A tyrosine on a β-strand marks this site on the target, a MoaD/ThiS family protein from Thermoprotei. It shares the surface with a nonpolar patch of leucine and isoleucine, several loops and a few charged side chains.

Target sequence: MKVKIRLYALLKDLYGLSEEVLEFNEDRVSVEKILQKISEKNDKIRDFMRSRGESIIILLNGVYAPPDTLVRDGDTLDLLPPASGGS

Starting minibinder, 93 residues: PSKTKRKLQKVKDELEADPNPSMDKLKELFNRAKKIIIDNADKIRDKKRAGNLVWLVGQLDKLIFGGILDAEESHIPILKLVKEAYSQDYDDQ

Modelled complex:
Amino acid sequence: MKVKIRLYALLKDLYGLSEEVLEFNEDRVSVEKILQKISEKNDKIRDFMRSRGESIIILLNGVYAPPDTLVRDGDTLDLLPPASGGS
Amino acid sequence: PSKTKRKLQKVKDELEADPNPSMDKLKELFNRAKKIIIDNADKIRDKKRAGNLVWLVGQLDKLIFGGILDAEESHIPILKLVKEAYSQDYDDQ
């Protein structure tokens, strides 16, 4: 399956790309597995996710998606930074 | 047709008609969508989807007005928010 990821704001800067198509051998994969793949591909994103107390906002086709949500071929995942730094 | 959907349709049409809205225009359109969604969330039949929609309004409000998203980055998420709100089943006939 193929999924388009879009990264916003500081996540775009850390990743170095605003979007990318990721491929998986499975027909369906979880949001959590997609995030693991992104973390394996980019140390800055991995370190950001490990150091933050707040989770990245994940939208599947524009709708909030919990980590166990299954993603299908042709889906788009929007990755937004946490809304507040907790100040 | 739902009264809520008619109001959302106007915001959706404005977002679609301008391919490069100014940040001020995007903030205006988002505020209109936010008001419509918040005022009518209790009428959405699927209460889980209503809760997720209201939550997303709150997140985008912080990202947009906190200056975290620029105009180019805000346009698509605002349009997708309005489309999700438009797709809901409203109890307002």
């Amino acid at each position: 399956m193929k999924v388009k990821i879009r990264l916003y704001a500081l996540l775009k800067d850390l990743y170095g790309l605003s979007e990318e198509v990721l491929e998986f051998n499975e027909d369906r994969v979880s949001v959590e597995k997609i995030l693991q793949k992104i973390s394996e591909k980019n140390d800055k994103i991995r370190d950001f996710m490990r150091s933050r107390g707040e989770s990245i906002i994940i939208l599947l086709n524009g709708v909030y998606a919990p980590p166990d949500t299954l993603v299908r071929d042709g889906d788009t995942l929007d990755l937004l930074p946490p809304a507040s730094g907790g100040s | 047709p739902s009264k809520t959907k008619r109001k959302l349709q106007k915001v959706k049409d404005e977002l679609e008609a301008d391919p490069n809205p100014s940040m001020d225009k995007l903030k205006e359109l988002f505020n209109r969508a936010k008001k419509i969604i918040i005022d009518n969330a209790d009428k959405i039949r699927d209460k889980k989807r209503a809760g997720n929609l209201v939550w997303l309004v709150g997140q985008l409000d912080k990202l947009i007005f906190g200056g975290i998203l620029d105009a180019e980055e805000s346009h698509i998420p605002i349009l997708k928010l309005v489309k999700e709100a438009y797709s809901q089943d409203y109890d307002d006939q």

The binder's helix 3 lies against the target's Ile57, Leu59 and Leu80, while helix 4 meets that tyrosine, Tyr8, and the target's Arg6, Lys12 and Asp78. All structures and effects on binding here are computed predictions, not measurements. Each step mutates the current lead, the best binder so far, and mutations carry forward only where stated.

## Step 1: Position 73

What does lysine in place of Glu73 do in helix 4?

Result: Predicted binding is greatly reduced, and the variant cannot be placed reliably on the target. Glu73 rests against the target's Tyr8, hydrogen-bonds to its Ala9 backbone and forms a salt bridge with its Lys12. Reversing the charge probably replaces that attraction with repulsion.

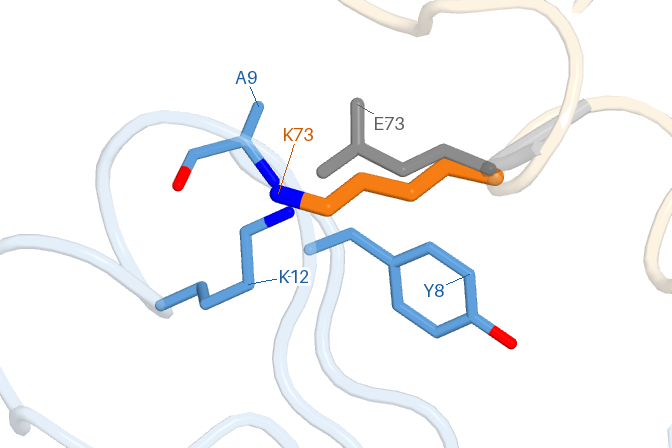
Lysine (orange) in place of Glu73 (gray), overlaid on the earlier pose, with target Tyr8, Ala9 and Lys12 (blue). These views use one predicted model apiece and draw its polar contacts as dashes; the text follows the consensus of the predictions, so the two can differ.

## Step 2: Position 84

How does asparagine in place of Glu84, farther along helix 4, fare?

Result: The variant is predicted to bind better and becomes the current lead. Glutamate leans on the target's Val63, whereas asparagine hydrogen-bonds to the backbone of its Gly62. A short, neutral amide can donate a hydrogen bond, which may suit this target loop.

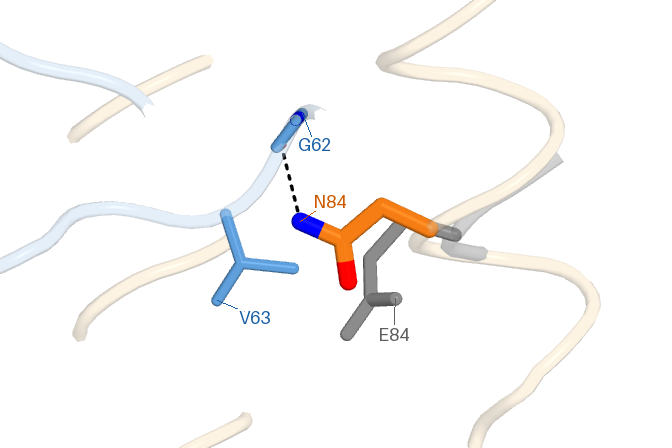
Asparagine in place of Glu84, with target Gly62 and Val63.

## Step 3: Positions 60, 69 and 76

What follows from phenylalanine in place of Leu60 (helix 3), asparagine in place of Leu69 (the connecting loop) and leucine in place of Ile76 (helix 4)?

Result: The set is predicted to be strongly deleterious, leaving no dependable binding arrangement. In the lead, Leu69 lies against target Tyr8 and Leu80, while the other two only graze the target. Losing nonpolar cover at 69 or adding bulk at 60 could be responsible.

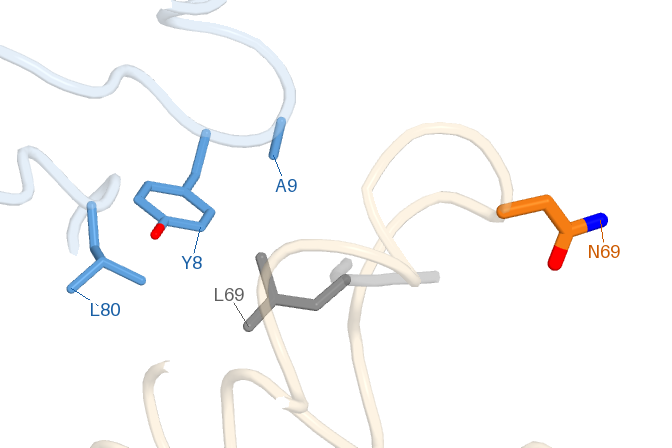
Asparagine in place of Leu69, overlaid on the earlier pose, with target Tyr8, Ala9 and Leu80.

## Step 4: Position 73

What happens with proline in place of Glu73?

Result: This mutation is predicted to destabilize the complex severely, and the binder's placement becomes uncertain. Proline cannot reproduce glutamate's polar bonds to target Ala9 and Lys12, and its rigid ring may also distort helix 4.

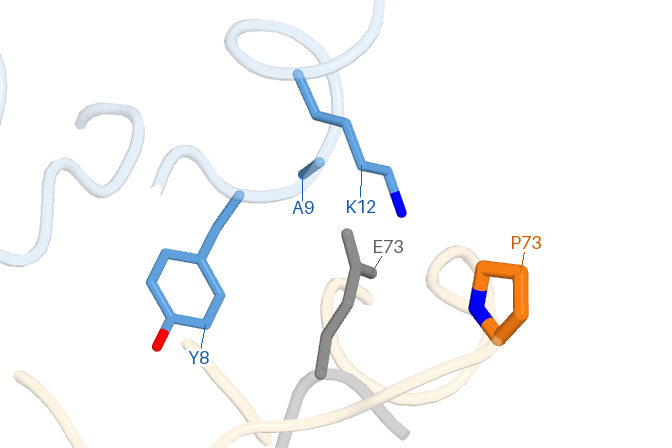
Proline in place of Glu73, overlaid on the earlier pose, with target Tyr8, Ala9 and Lys12.

## Step 5: Position 89

What is the effect of glutamate in place of Asp89, in the binder's tail?

Result: Predicted binding is essentially unchanged, so Asp89 stays. Neither side chain makes a lasting contact with the target, and the charge is the same, which probably explains the indifference.

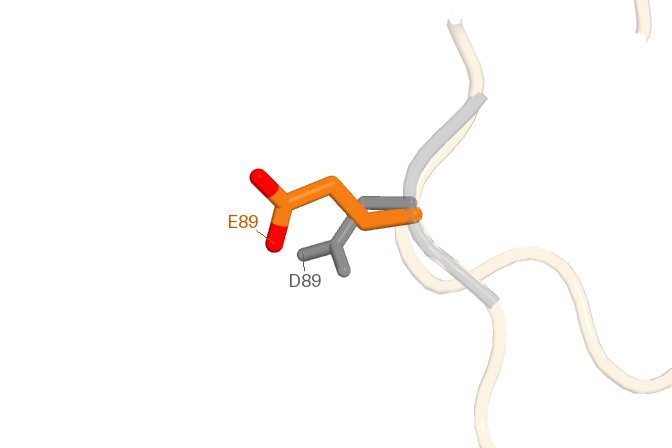
Glutamate in place of Asp89, with no target residue near enough to draw.

## Step 6: Positions 68, 69 and 73

How does the binder respond to glutamine in place of Ile68 and arginine in place of Leu69 in the loop, plus aspartate in place of Glu73?

Result: It is predicted to bind far more weakly, with no trustworthy model of the complex. The loop gives up two nonpolar side chains, including the leucine against target Tyr8 and Leu80. Aspartate keeps the charge at 73 but may be too short to reach both target Ala9 and Lys12. These effects cannot be separated here.

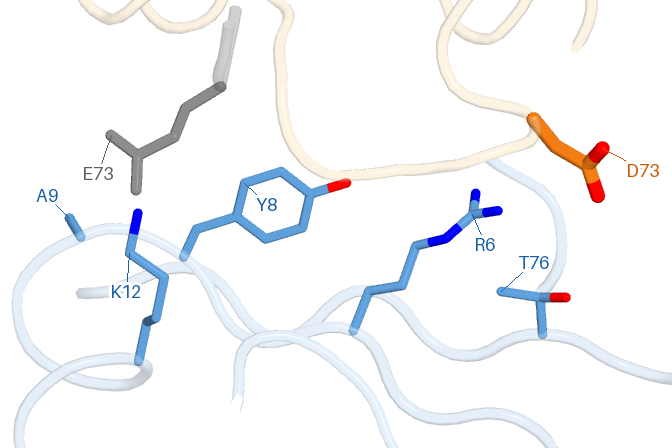
Aspartate in place of Glu73, overlaid on the earlier pose, with target Tyr8, Ala9 and Lys12.

## Step 7: Positions 61, 76 and 77

What comes of glutamate in place of Asp61 in helix 3, with aspartate in place of Ile76 and leucine in place of Pro77 in helix 4?

Result: Predicted binding is improved, and all three mutations enter the current lead. Where isoleucine only brushes the target, Asp76 forms a salt bridge with its Arg6 and a hydrogen bond with its Tyr8, though close to its like-charged Asp78. Leu77 keeps proline's contact with target Tyr8 and also reaches target Leu80. Residue 61 makes no steady contact either way, so the helix 4 pair is the likelier cause.

Elsewhere, binder Gln59 gains target Ala83 and binder Asp70 pairs with target Lys12. Binder Lys80 trades target Gly62 for a hydrogen bond to the tyrosine, while binder Leu69 loses its packing.

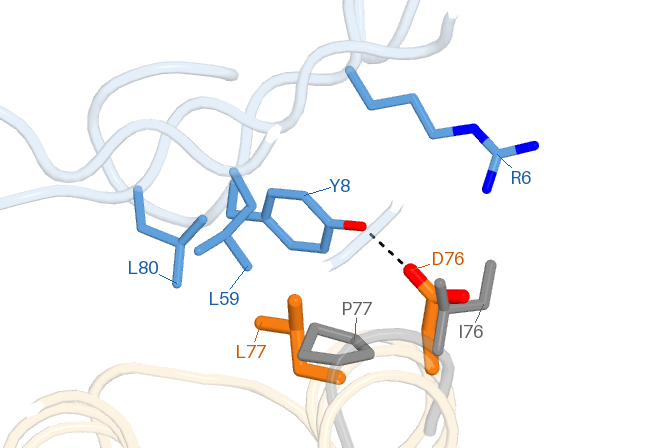
Leucine in place of Pro77 and aspartate in place of Ile76, with target Arg6, Tyr8, Leu59 and Leu80.

## Step 8: Position 63

What does valine in place of Leu63 do in helix 3?

Result: The variant is predicted to bind much worse. Leucine spans the target's Leu80 and Ala83, but valine reaches only the alanine, which binder Gln59 no longer contacts. Valine is probably too short for this patch, and its β-branching is less suited to a helix.

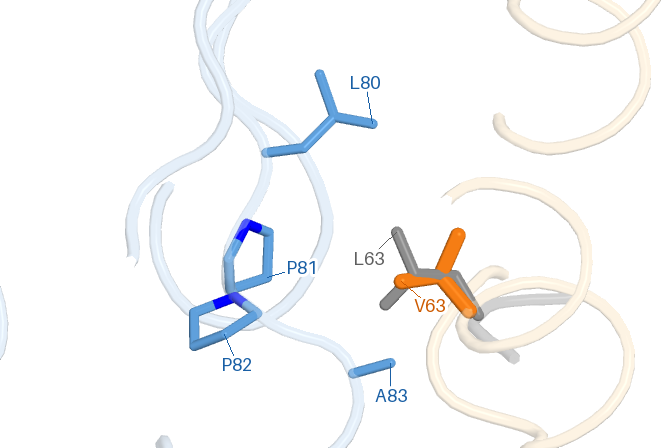
Valine in place of Leu63, with target Leu80, Pro81, Pro82 and Ala83.

## Step 9: Position 84

How does leucine in place of Asn84 fare?

Result: It is predicted to be highly deleterious. Leucine merely skims target Gly62, and its side chain cannot make asparagine's hydrogen bond, a plausible reason for the loss. Helix 3 contacts shift too: binder Asn52 exchanges packing on target Tyr64 for a bond to its backbone, and binder Trp55 gains target Leu59.

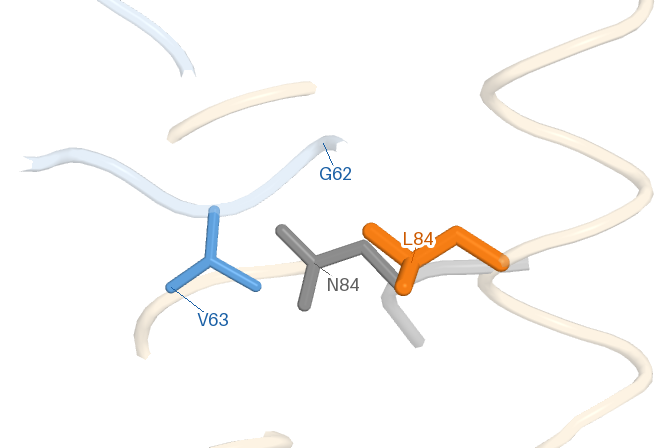
Leucine in place of Asn84, with target Gly62 and Val63.

## Step 10: Position 73

What happens with isoleucine in place of Glu73?

Result: Predicted binding is sharply reduced. Isoleucine still touches the target's Tyr8 but bonds to neither its Ala9 nor its Lys12. Binder Asp70 also loses its salt bridge, and binder Leu77 its contact with the tyrosine. Together with lysine and proline, this suggests that the position depends on glutamate's polar bonds.

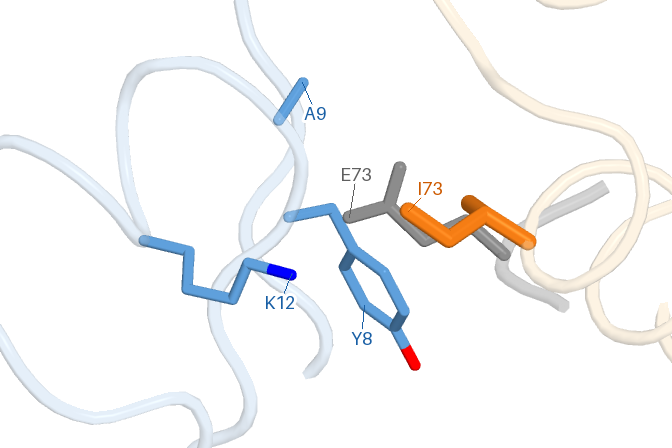
Isoleucine in place of Glu73, with target Tyr8, Ala9 and Lys12.

## Step 11: Positions 56, 62 and 77

What follows from tyrosine in place of Leu56 and threonine in place of Lys62 in helix 3, plus methionine in place of Leu77?

Result: The trio is predicted to destabilize the complex greatly. Residues 56 and 62 keep their respective target partners, Leu59 and Ala83, and methionine adds target Leu59 to leucine's contacts. Binder Asp70 loses its salt bridge, and binder Lys80 its packing against target Asp78. These modest shifts do not explain so large a drop.

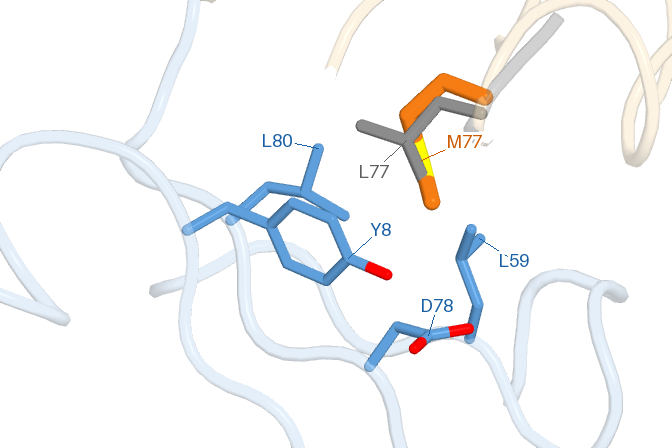
Methionine in place of Leu77, with target Tyr8, Leu59, Asp78 and Leu80.

## Step 12: Positions 59, 76 and 84

What is the effect of lysine in place of Gln59 in helix 3, isoleucine in place of Asp76 and glutamate in place of Asn84?

Result: The variant is predicted to bind more weakly. Lysine keeps target Ile57 but loses target Ala83. The other two mutations restore starting residues, removing polar bonds to the target's Arg6, Tyr8 and Gly62, and binder Lys80 loses its bond to the tyrosine too. The thinner polar network is a likely cause, though no single mutation can be blamed.

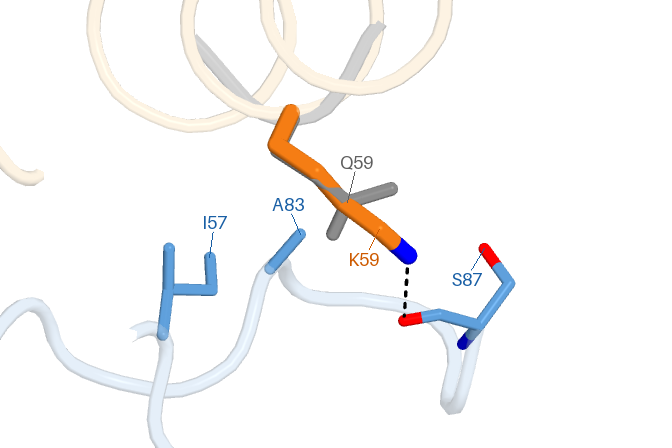
Lysine in place of Gln59, with target Ile57 and Ala83.

## Step 13: Positions 52, 56 and 84

How does the binder respond to glutamate in place of Asn52 and phenylalanine in place of Leu56 in helix 3, plus aspartate in place of Asn84?

Result: The combination is predicted to be neutral and is not kept. Residue 52 stays against target Tyr64, and phenylalanine extends from the target's Leu59 to its Ile57 and Leu80. Aspartate touches target Val63 but lacks the bond to target Gly62. Broader nonpolar contact may offset that loss.

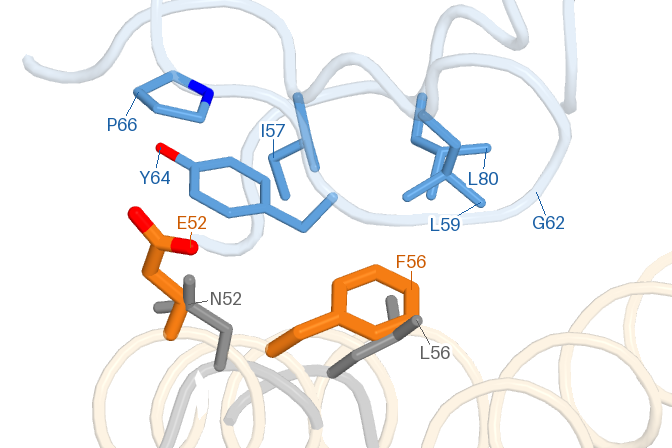
Phenylalanine in place of Leu56 and glutamate in place of Asn52, with target Ile57, Leu59, Tyr64 and Leu80.

## Step 14: Positions 59, 69 and 77

What comes of serine in place of Gln59, phenylalanine in place of Leu69 and glutamate in place of Leu77?

Result: The variant is predicted to bind far worse, and no reliable pose emerges. Glutamate puts a charge where leucine covers target Tyr8 and Leu80, which is probably costly. Serine may also fall short of target Ile57 and Ala83, and the loop mutation's share is unknown.

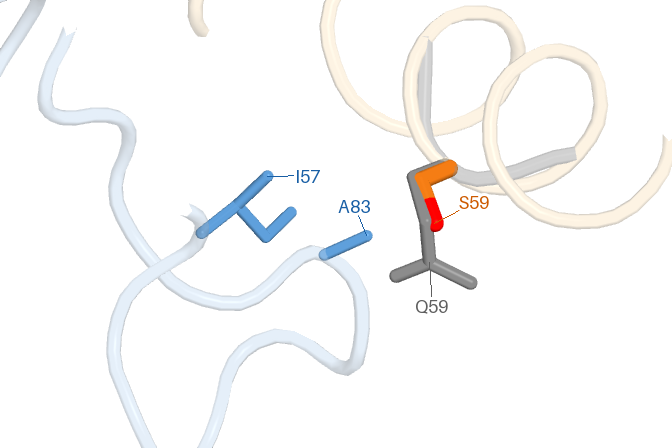
Serine in place of Gln59, overlaid on the earlier pose, with target Ile57 and Ala83.

## Step 15: Position 77

What does phenylalanine in place of Leu77 do?

Result: Predicted binding is reduced. The ring retains the target's Tyr8 and Leu80 and adds its Leu59 and Asp78. However, binder Lys80 stops packing against that aspartate, and binder Asp70 loses its salt bridge. The extra bulk may crowd neighboring polar groups even as it touches more of the target.

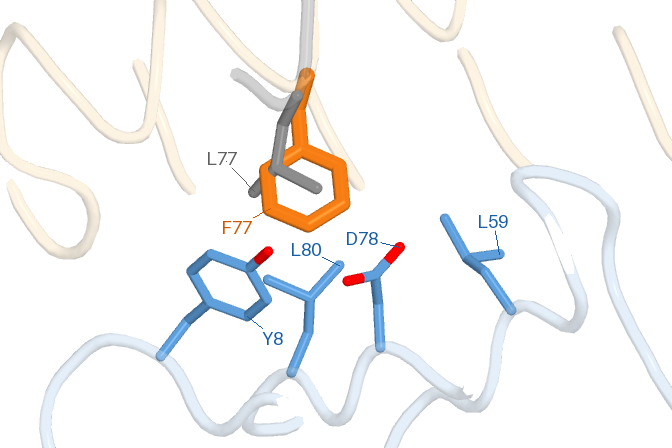
Phenylalanine in place of Leu77, with target Tyr8, Leu59, Asp78 and Leu80.

## Step 16: Positions 59, 69 and 70

What happens with alanine in place of Gln59 and, in the loop, valine in place of Leu69 and glutamate in place of Asp70?

Result: Together they are predicted to be deleterious. Glutamate preserves the salt bridge to target Lys12, and residue 69 stays marginal. Alanine hardly reaches target Ile57 and Ala83, and binder Lys80 loses its hydrogen bond to target Tyr8. Either loss could contribute.

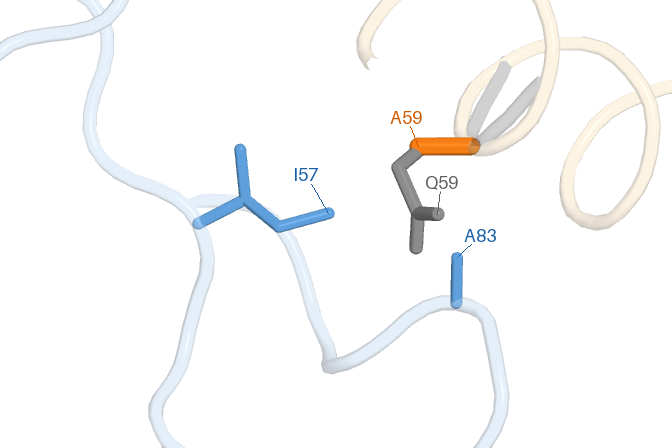
Alanine in place of Gln59, with target Ile57 and Ala83.

## Step 17: Position 70

How does serine in place of Asp70 fare?

Result: Predicted binding is about the same, and the lead keeps Asp70. The salt bridge to target Lys12 disappears with nothing replacing it. It seems dispensable, perhaps because binder Glu73 already pairs with that lysine.

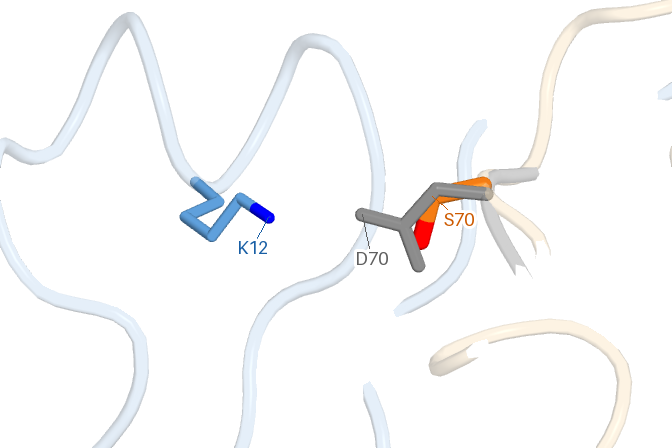
Serine in place of Asp70, with target Lys12.

## Step 18: Positions 60, 63 and 80

What follows from glutamate in place of Leu60 and arginine in place of Leu63 in helix 3, plus glutamate in place of Lys80 in helix 4?

Result: The set is predicted to destabilize the complex markedly. Arginine keeps leucine's contacts and adds a hydrogen bond to the target's Pro81 backbone, while residue 60 remains peripheral. Glutamate at 80 forfeits lysine's bonds to target Tyr8 and Asp78, and binder Asp76 loses its salt bridge to target Arg6. Both the broken network and the new charges beside a nonpolar patch may be costly.

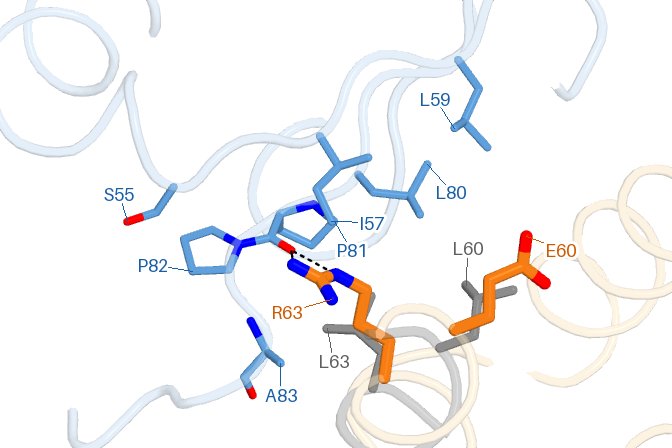
Arginine in place of Leu63 and glutamate in place of Leu60, with target Leu59, Leu80, Pro81 and Ala83.

## The final design

The best design comes from step 7 and is predicted to bind far more tightly than the start, with a confidently modelled interface. It carries Asn84 from step 2, along with Glu61, Asp76 and Leu77.

Final sequence: PSKTKRKLQKVKDELEADPNPSMDKLKELFNRAKKIIIDNADKIRDKKRAGNLVWLVGQLEKLIFGGILDAEESHDLILKLVKNAYSQDYDDQ

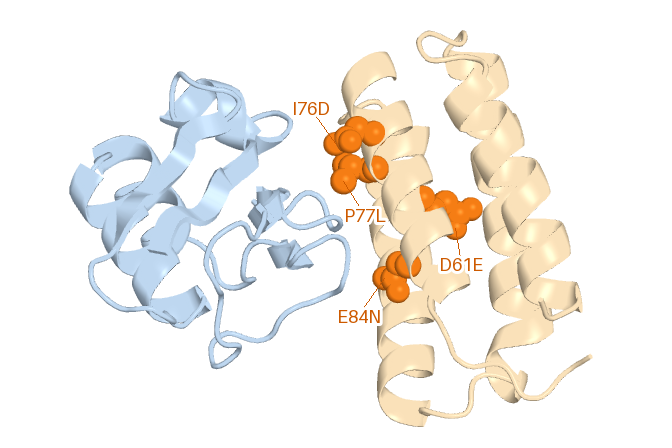
The final complex, with the target pale blue, the binder pale orange and side chains that differ from the start as orange spheres.

## What this target wants

On helix 4, the predictions favor complementary polar groups around the target's Tyr8. Binder Glu73, bonded to target Ala9 and Lys12, has the clearest support. Binder Asp76 and Lys80 pair with target Arg6 and Asp78, though their evidence comes from combined mutations. Leucine is favored over phenylalanine at binder position 77, and asparagine at 84 suits the target's Gly62 backbone.

On helix 3, the predictions favor side chains long enough to cover the nonpolar patch, especially Leu63, with the binder's Trp55, Leu56 and Gln59 alongside. Binder positions 70 and 89 appear more forgiving. The predictions argue against replacing Glu73, shortening Leu63, making position 84 nonpolar and, less certainly, putting charges where the binder's leucines meet the target.